The target is a cupin type-2 domain-containing protein.

Target sequence: MFIYNKNIELEDLGDGVKRKILAHSDNIMTVEVHFDEGAIGALHSHPHEQITYVLSGEFEFTIGDESRIVKAGDTLYKNPDIVHGCTCLKAGVLLDNFTPMRKDFLS

Starting minibinder sequence: MESKRQVAIRVAWRTLQGSSGFDLLLEEGLSEEEARRIIRRLREIKEANPENAQKTRREAVRILLEVFR

Structure prediction before any mutation:
Amino acid sequence: MFIYNKNIELEDLGDGVKRKILAHSDNIMTVEVHFDEGAIGALHSHPHEQITYVLSGEFEFTIGDESRIVKAGDTLYKNPDIVHGCTCLKAGVLLDNFTPMRKDFLS
Amino acid sequence: MESKRQVAIRVAWRTLQGSSGFDLLLEEGLSEEEARRIIRRLREIKEANPENAQKTRREAVRILLEVFR
């Protein structure tokens, strides 16, 4: 199955954050999250294991009790249930990968 | 080199997390007394807007850019 990014519309989540669900099965989901400068990914947790790749821009991320600046090419590993959030320092895009899929994104 | 806007965004984010940007403010040239005064003001803004993180962020950045001038 081929998934073409140009055929997927951005969902506006408000306050400078937008999302594209690129592909999913019961076991895996890949999502783009687009951030304007200064936009916030609120602190939260979920049972899904998550890998985030920074496609573009620059972010300060908090994962657990650690905070770091990350930029294009950097990868983040987020254990199940770990509290995490971010702010965008330079407008950019995160590629989020979840296992299992985020079923809550589909409703 | 971080820009003044990026430092302001980071201090605002630290405030929203319930921490502070004290070391960031010192690096921008504030005295310890000035930094403590700014942190207190930012916490007051957060507490006045507990359901609106974006309003807190916008107001904090505006204040911090004035301070960094």

The structures and binding effects described here, however plausible, are computed predictions and have not been measured.

The first mutation, Gln17 to Asn in the binder's helix 1, is predicted to be about equivalent to the starting sequence. Glutamine lies against the target's Leu43 and Thr62 and hydrogen-bonds to Thr62. The shorter asparagine keeps that bond and the Leu43 contact but loses the packing against Thr62. Meanwhile, binder Trp13 gains packing and a hydrogen bond with target Thr62, and binder Gln54 meets target Ile40. These shifts may offset one another, and the starting sequence remains the working design.

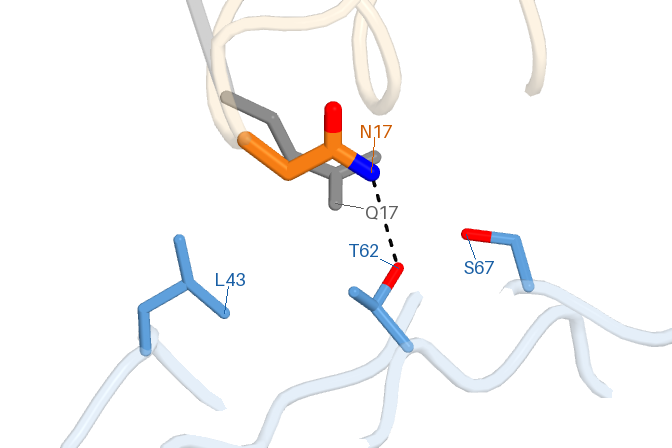
Gln17 to Asn, with the old side chain in gray, the new one in orange, and target residues Leu43, Thr62 and Ser67 in blue. Throughout, dashed lines are the polar contacts of just the one model drawn; the text goes by what most predictions agree on, which may be fewer bonds.

By prediction, Trp13 to Tyr, also in helix 1, is a large loss for binding. Tryptophan spreads across the target's Ile40, Leu43, Glu60, Gly85, Cys86 and Thr87, a surface made mostly of strands. The tyrosine variant cannot be placed reliably on the target, so its contacts are unknown. Its smaller ring probably covers this surface less well, and Trp13 stays.

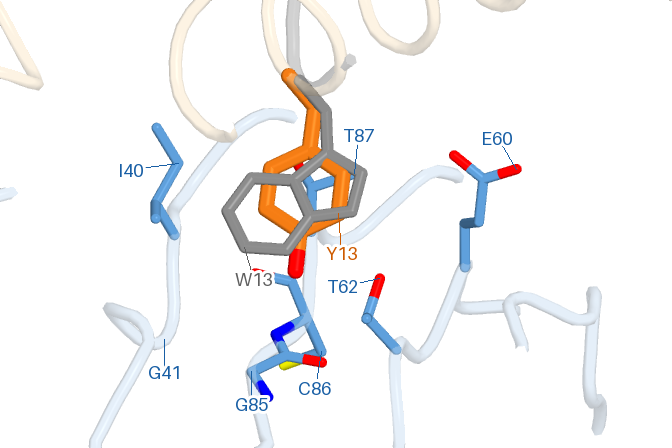
Trp13 to Tyr, with target residues including Ile40, Glu60, Gly85, Cys86 and Thr87.

The Gln17 to Glu variant shows improved predicted binding. Glutamate keeps both the packing and the hydrogen bond with target Thr62 while letting go of Leu43. Binder Trp13 also gains a hydrogen bond to Thr62, but it does so in the asparagine variant without net benefit. A likelier explanation is that a charged acceptor with glutamine's reach suits the threonine hydroxyl. Glu17 enters the working design.

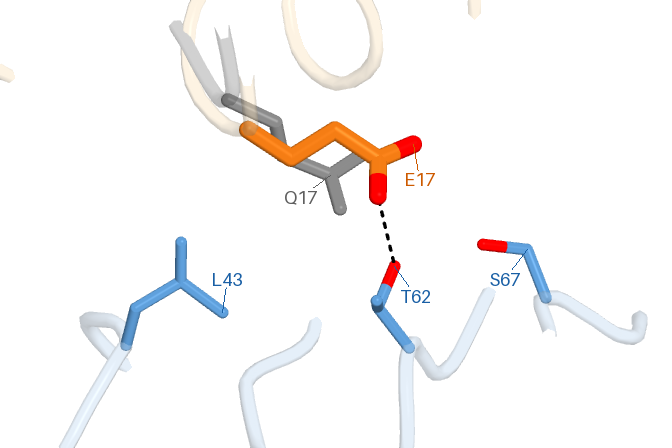
Gln17 to Glu, with target residues Leu43, Thr62 and Ser67.

Against this working design, Arg58 to Lys in helix 4 is computed to be about equivalent. Either side chain only grazes Asp15, in a target loop. Exchanging one positive charge for another at so slight a contact would be expected to matter little. Binder Gln6 gains a hydrogen bond to the backbone of target Leu89 with no evident benefit, and Arg58 is retained.

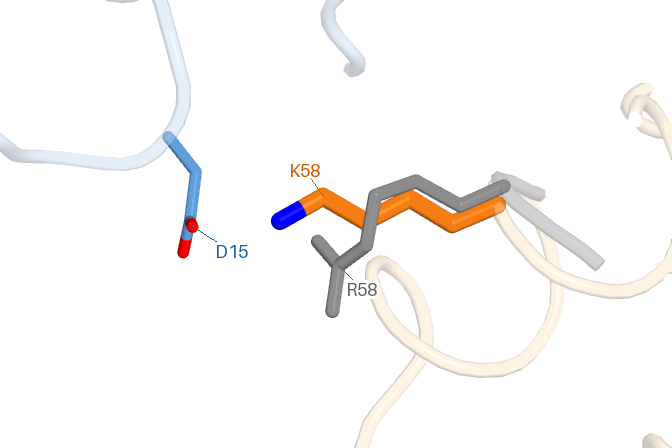
Arg58 to Lys, with target residue Asp15.

As modelled, Leu16 to Phe in helix 1 is a loss for binding. Leucine rests on target Ile40, whereas phenylalanine merely brushes Ala42 and Leu43. The binder's Gln6 and Gln54 gain hydrogen bonds to the target backbone at Leu89 and Ile40, respectively, but Trp13 loses its bond to target Thr62. The rigid ring may fit poorly beside the tryptophan. Leu16 stays.

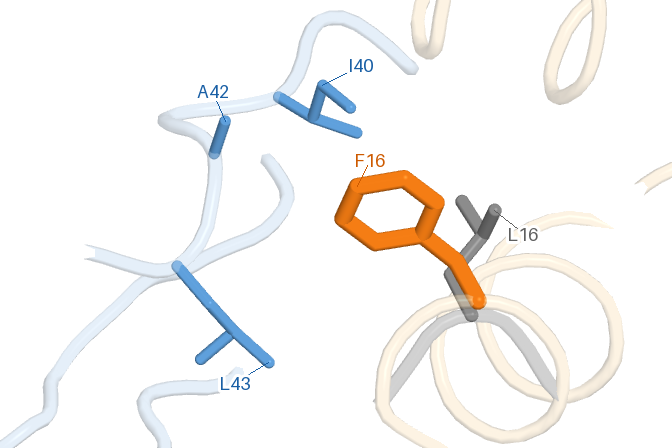
Leu16 to Phe, with target residues Ile40, Ala42 and Leu43.

The Arg14 to Glu variant shows greatly reduced predicted binding. Arginine reaches from helix 1 to form a salt bridge with Glu60 on a target strand. With glutamate in its place, no dependable bound arrangement emerges. Reversing the charge presumably replaces attraction with repulsion, and the mutation is dropped.

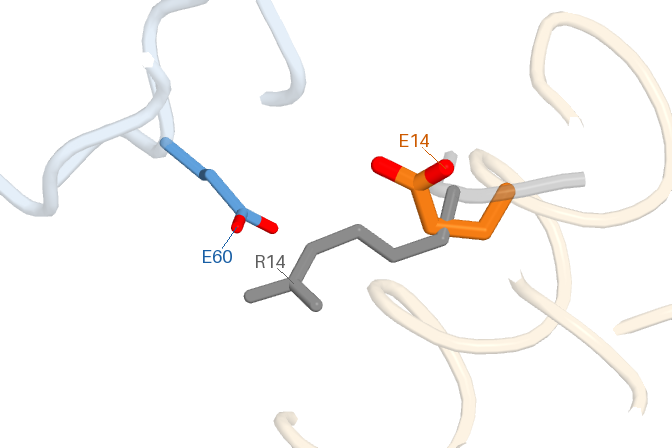
Arg14 to Glu, with target residue Glu60.

Compared with the working design, Ala53 to Gln in helix 4 is predicted to bind better. Alanine hardly reaches target Ile40. Glutamine extends to a target loop, lies along Ala42 and Leu43, and hydrogen-bonds to the Leu43 backbone. The gain plausibly comes from a side chain long enough to cover the loop and tipped with an amide that can pair with its main chain. Gln53 is carried forward alongside Glu17.

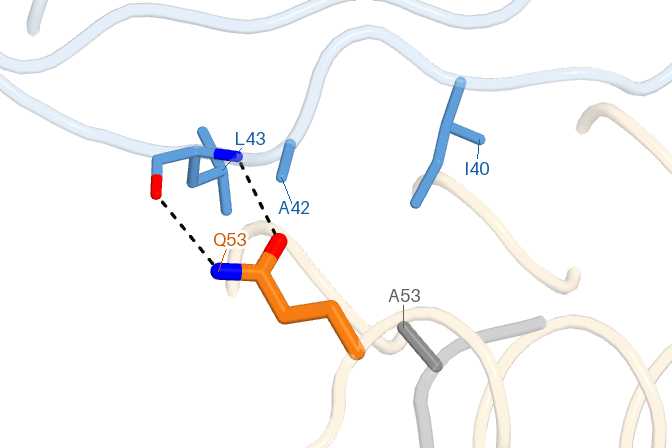
Ala53 to Gln, with target residues Ile40, Ala42 and Leu43.

In the prediction, Arg10 to Glu in helix 1 is a large loss for binding. Arg10 forms a salt bridge with target Glu60 and leans against target Leu89. The variant has no trustworthy position on the target. As at binder position 14, an acid probably both removes the bridge and repels Glu60, so the arginine is kept.

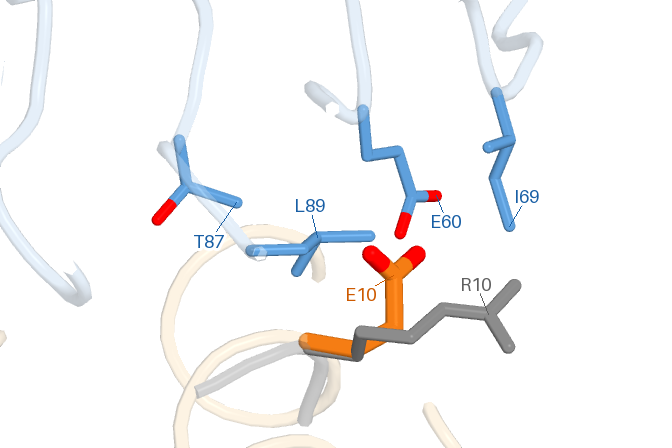
Arg10 to Glu, laid onto the earlier design's pose, with target residues Glu60, Ile69, Thr87 and Leu89.

The Gln53 to Thr variant shows much weaker computed binding. Threonine gives up the packing against target Ala42 and Leu43 and the backbone hydrogen bond, leaving a glancing contact with Ile40. It appears too short to reach the loop. Elsewhere, binder Trp13 and Gln54 lose packing against target Thr62 and Ile40, respectively, and binder Glu17 loses a hydrogen bond to target Ser67. New contacts from the binder's Arg5 and Arg57 to the target's Glu37 and Gly38 do not compensate. Gln53 stays.

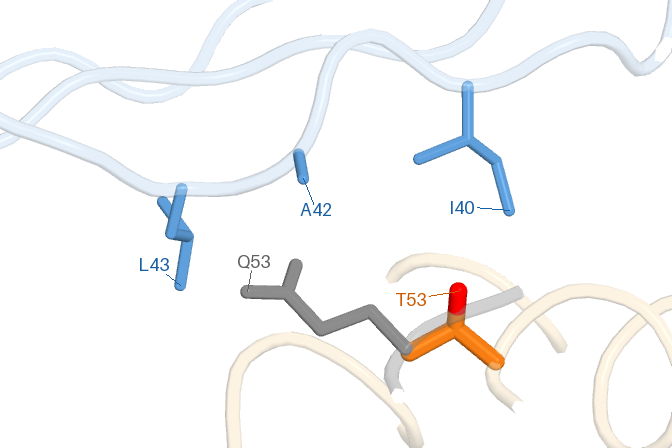
Gln53 to Thr, with target residues Ile40, Ala42 and Leu43.

Set against the working design, Leu16 to Tyr is predicted to be far worse. Leucine now only skims target Ile40 and Leu43. Tyrosine settles against Leu43, while binder Gln53 loses both its packing and its hydrogen bond there. Binder Trp13 also loses packing against target Thr62, although binder Arg57 gains contact with target Gly38. The ring seems to make its contact at its neighbours' expense, consistent with the phenylalanine result. Leu16 is retained.

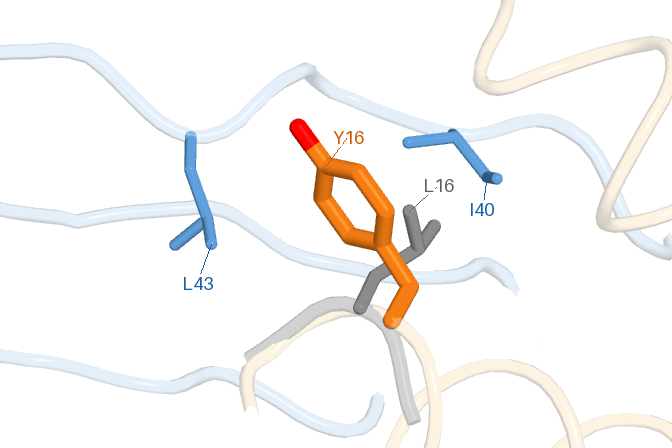
Leu16 to Tyr, with target residues Ile40 and Leu43.

As computed, Ile9 to Val in helix 1 is a loss for binding. Isoleucine sits against the target's Glu37, Gly38 and Thr87. Valine, one carbon smaller, still meets Gly38 and Thr87 but no longer reaches Glu37. The extra carbon probably helps fill this part of the interface, and Ile9 stays.

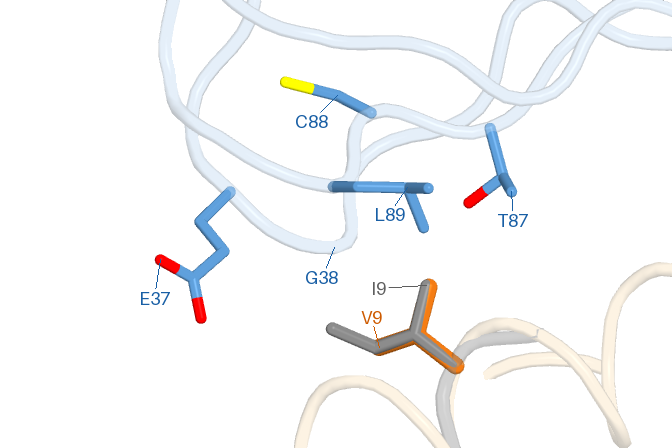
Ile9 to Val, with target residues Glu37, Gly38, Thr87, Cys88 and Leu89.

The Gln53 to Trp variant shows sharply reduced predicted binding. Tryptophan still covers target Ala42 and Leu43, but the hydrogen bond to the Leu43 backbone disappears. Target Thr62 also loses its packing with binder Trp13 and Glu17 and its hydrogen bond with Glu17. Reaching the loop is apparently insufficient: a slender, flexible amide seems to suit it better than a bulky ring. Gln53 is kept.

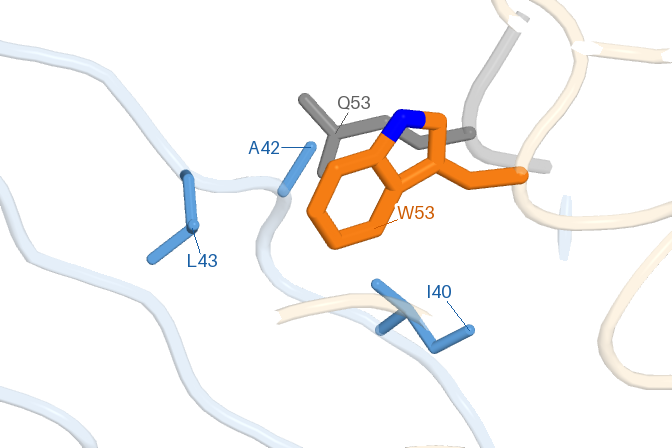
Gln53 to Trp, with target residues Ile40, Ala42 and Leu43.

Relative to the working design, Trp13 to Thr is computed to be far worse. At this stage the tryptophan covers its original patch and also lies against target Thr62, to which it hydrogen-bonds. The threonine variant yields no convincing complex. Such a small side chain would probably leave most of that surface uncovered, and the mutation is discarded.

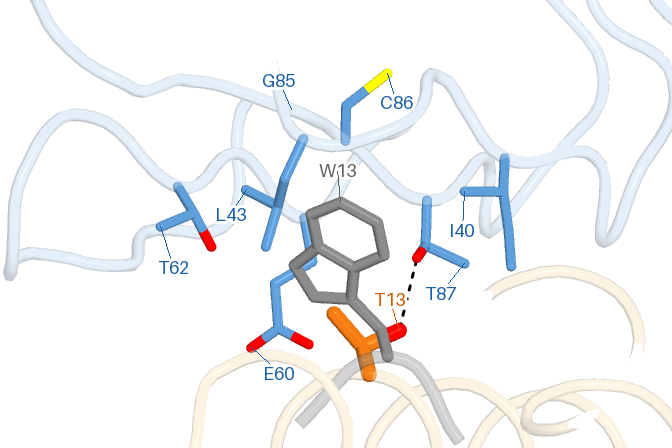
Trp13 to Thr, with target residues including Ile40, Leu43, Glu60, Thr62 and Cys86.

By prediction, Arg10 to Asn is a large loss for binding. Asparagine has neither the charge for arginine's salt bridge with target Glu60 nor the long stem that can lie against target Leu89, and the variant's placement is uncertain. Since a neutral residue also fares badly here, repulsion alone is unlikely to explain the earlier glutamate result. Arginine itself seems to contribute, and it stays.

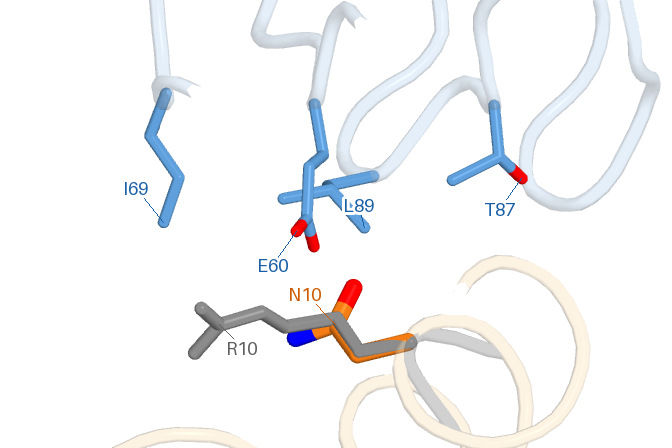
Arg10 to Asn, laid onto the earlier design's pose, with target residues Glu60, Ile69, Thr87 and Leu89.

The Arg57 to Asn variant, in helix 4, shows improved predicted binding. Both residues hydrogen-bond to the backbone of target Gly38 and rest against target Ile40, so the contacts do not explain the difference. One possibility is that a shorter side chain does the same job with less flexibility to give up. Asn57 joins Glu17 and Gln53 in the working design.

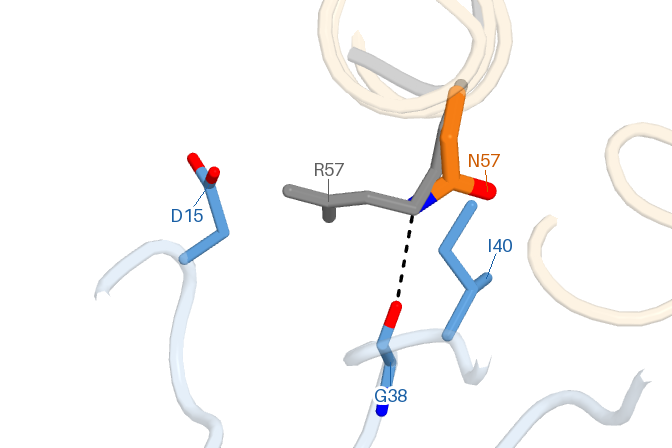
Arg57 to Asn, with target residues Asp15, Gly38 and Ile40.

Against the updated working design, Ile9 to Tyr is predicted to be worse. Isoleucine here contacts the target's Glu37, Gly38, Thr87 and Leu89. Tyrosine adds a hydrogen bond to Glu37 but loses the Thr87 contact. Taken with the valine result, this suggests that fitting the whole patch matters more than adding a polar bond. Ile9 is retained.

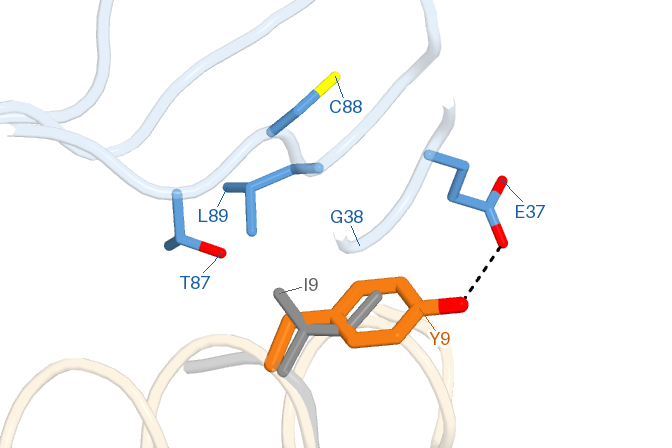
Ile9 to Tyr, with target residues Glu37, Gly38, Thr87, Cys88 and Leu89.

As modelled, Trp13 to Phe is a large loss for binding. Phenylalanine still meets the target's Ile40, Leu43, Gly85, Cys86 and Thr87, but loses the packing against Glu60 and Thr62 and the hydrogen bond to Thr62. Binder Glu17 gains contact with target Leu43, and binder Gln54 bonds to the backbone of target Ile40, without making up the difference. Both the breadth of the indole and its NH donor probably matter, and Trp13 stays.

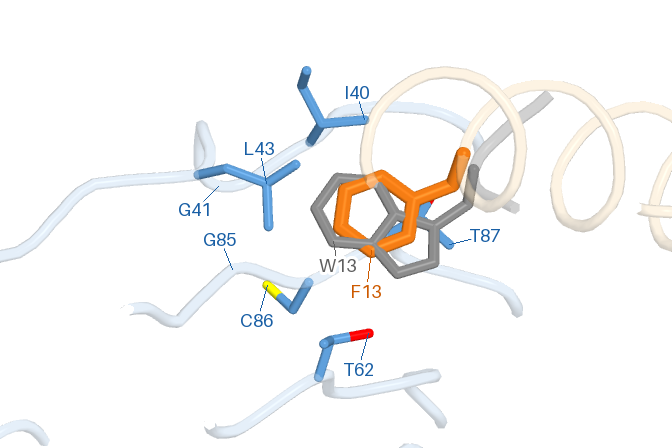
Trp13 to Phe, with target residues including Ile40, Leu43, Thr62, Cys86 and Thr87.

The Arg69 to Lys variant shows essentially unchanged predicted binding. This position lies in a loop at the binder's C-terminus, where neither side chain makes lasting contact with the target. A swap that preserves charge away from the interface would be expected to do little, and Arg69 is kept.

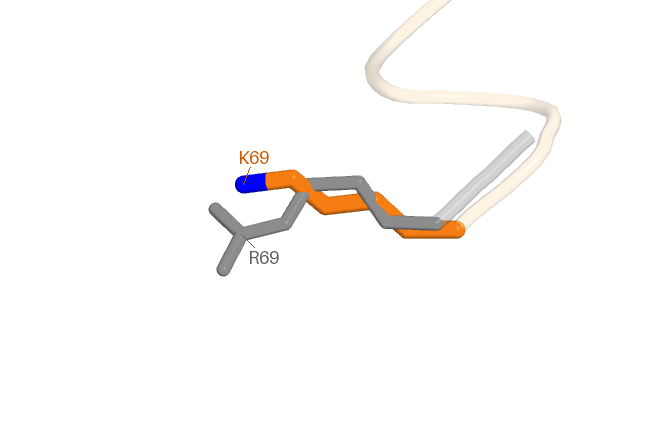
Arg69 to Lys, with no target residue near enough to be drawn.

The best design overall combines Gln17 to Glu, Ala53 to Gln and Arg57 to Asn. It is predicted to bind far better than the starting sequence, and its interface is modelled with confidence.

Final sequence: MESKRQVAIRVAWRTLEGSSGFDLLLEEGLSEEEARRIIRRLREIKEANPENQQKTNREAVRILLEVFR

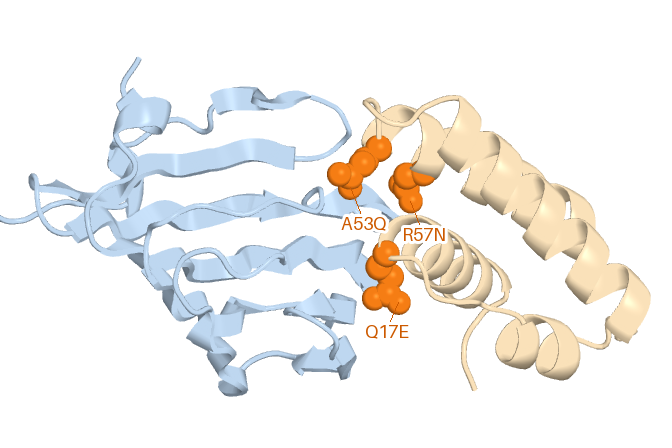
The whole final complex, with the target in pale blue, the binder in pale orange, and side chains that differ from the start as orange spheres.

For this target, the predictions favor a binder anchored by helix 1. Position 13 calls for tryptophan, which spans the target surface from Ile40 and Leu43 to Gly85, Cys86 and Thr87 and hydrogen-bonds to Thr62. Arginines at binder positions 10 and 14 pair with target Glu60. Isoleucine at position 9 fits the patch formed by the target's Glu37, Gly38, Thr87 and Leu89, and glutamate at position 17 accepts hydrogen bonds from the target's Thr62 and Ser67.

On helix 4, the predictions favor amides that bond to the target backbone: glutamine at position 53 for Leu43 and asparagine at position 57 for Gly38. The binder's Arg5 and Arg58 form salt bridges with target Glu37 and Asp15 in the final model, although Arg5 is untested and lysine serves about equally at position 58 in an earlier design.

The changes to avoid, by these predictions, are smaller residues at binder position 13, even aromatic ones, acids facing target Glu60, and loss of the long, positive side chain at position 10. Also disfavored are valine or tyrosine at position 9, short or bulky residues at position 53, and aromatic rings at position 16, where added bulk appears to disturb the contacts of neighbouring side chains.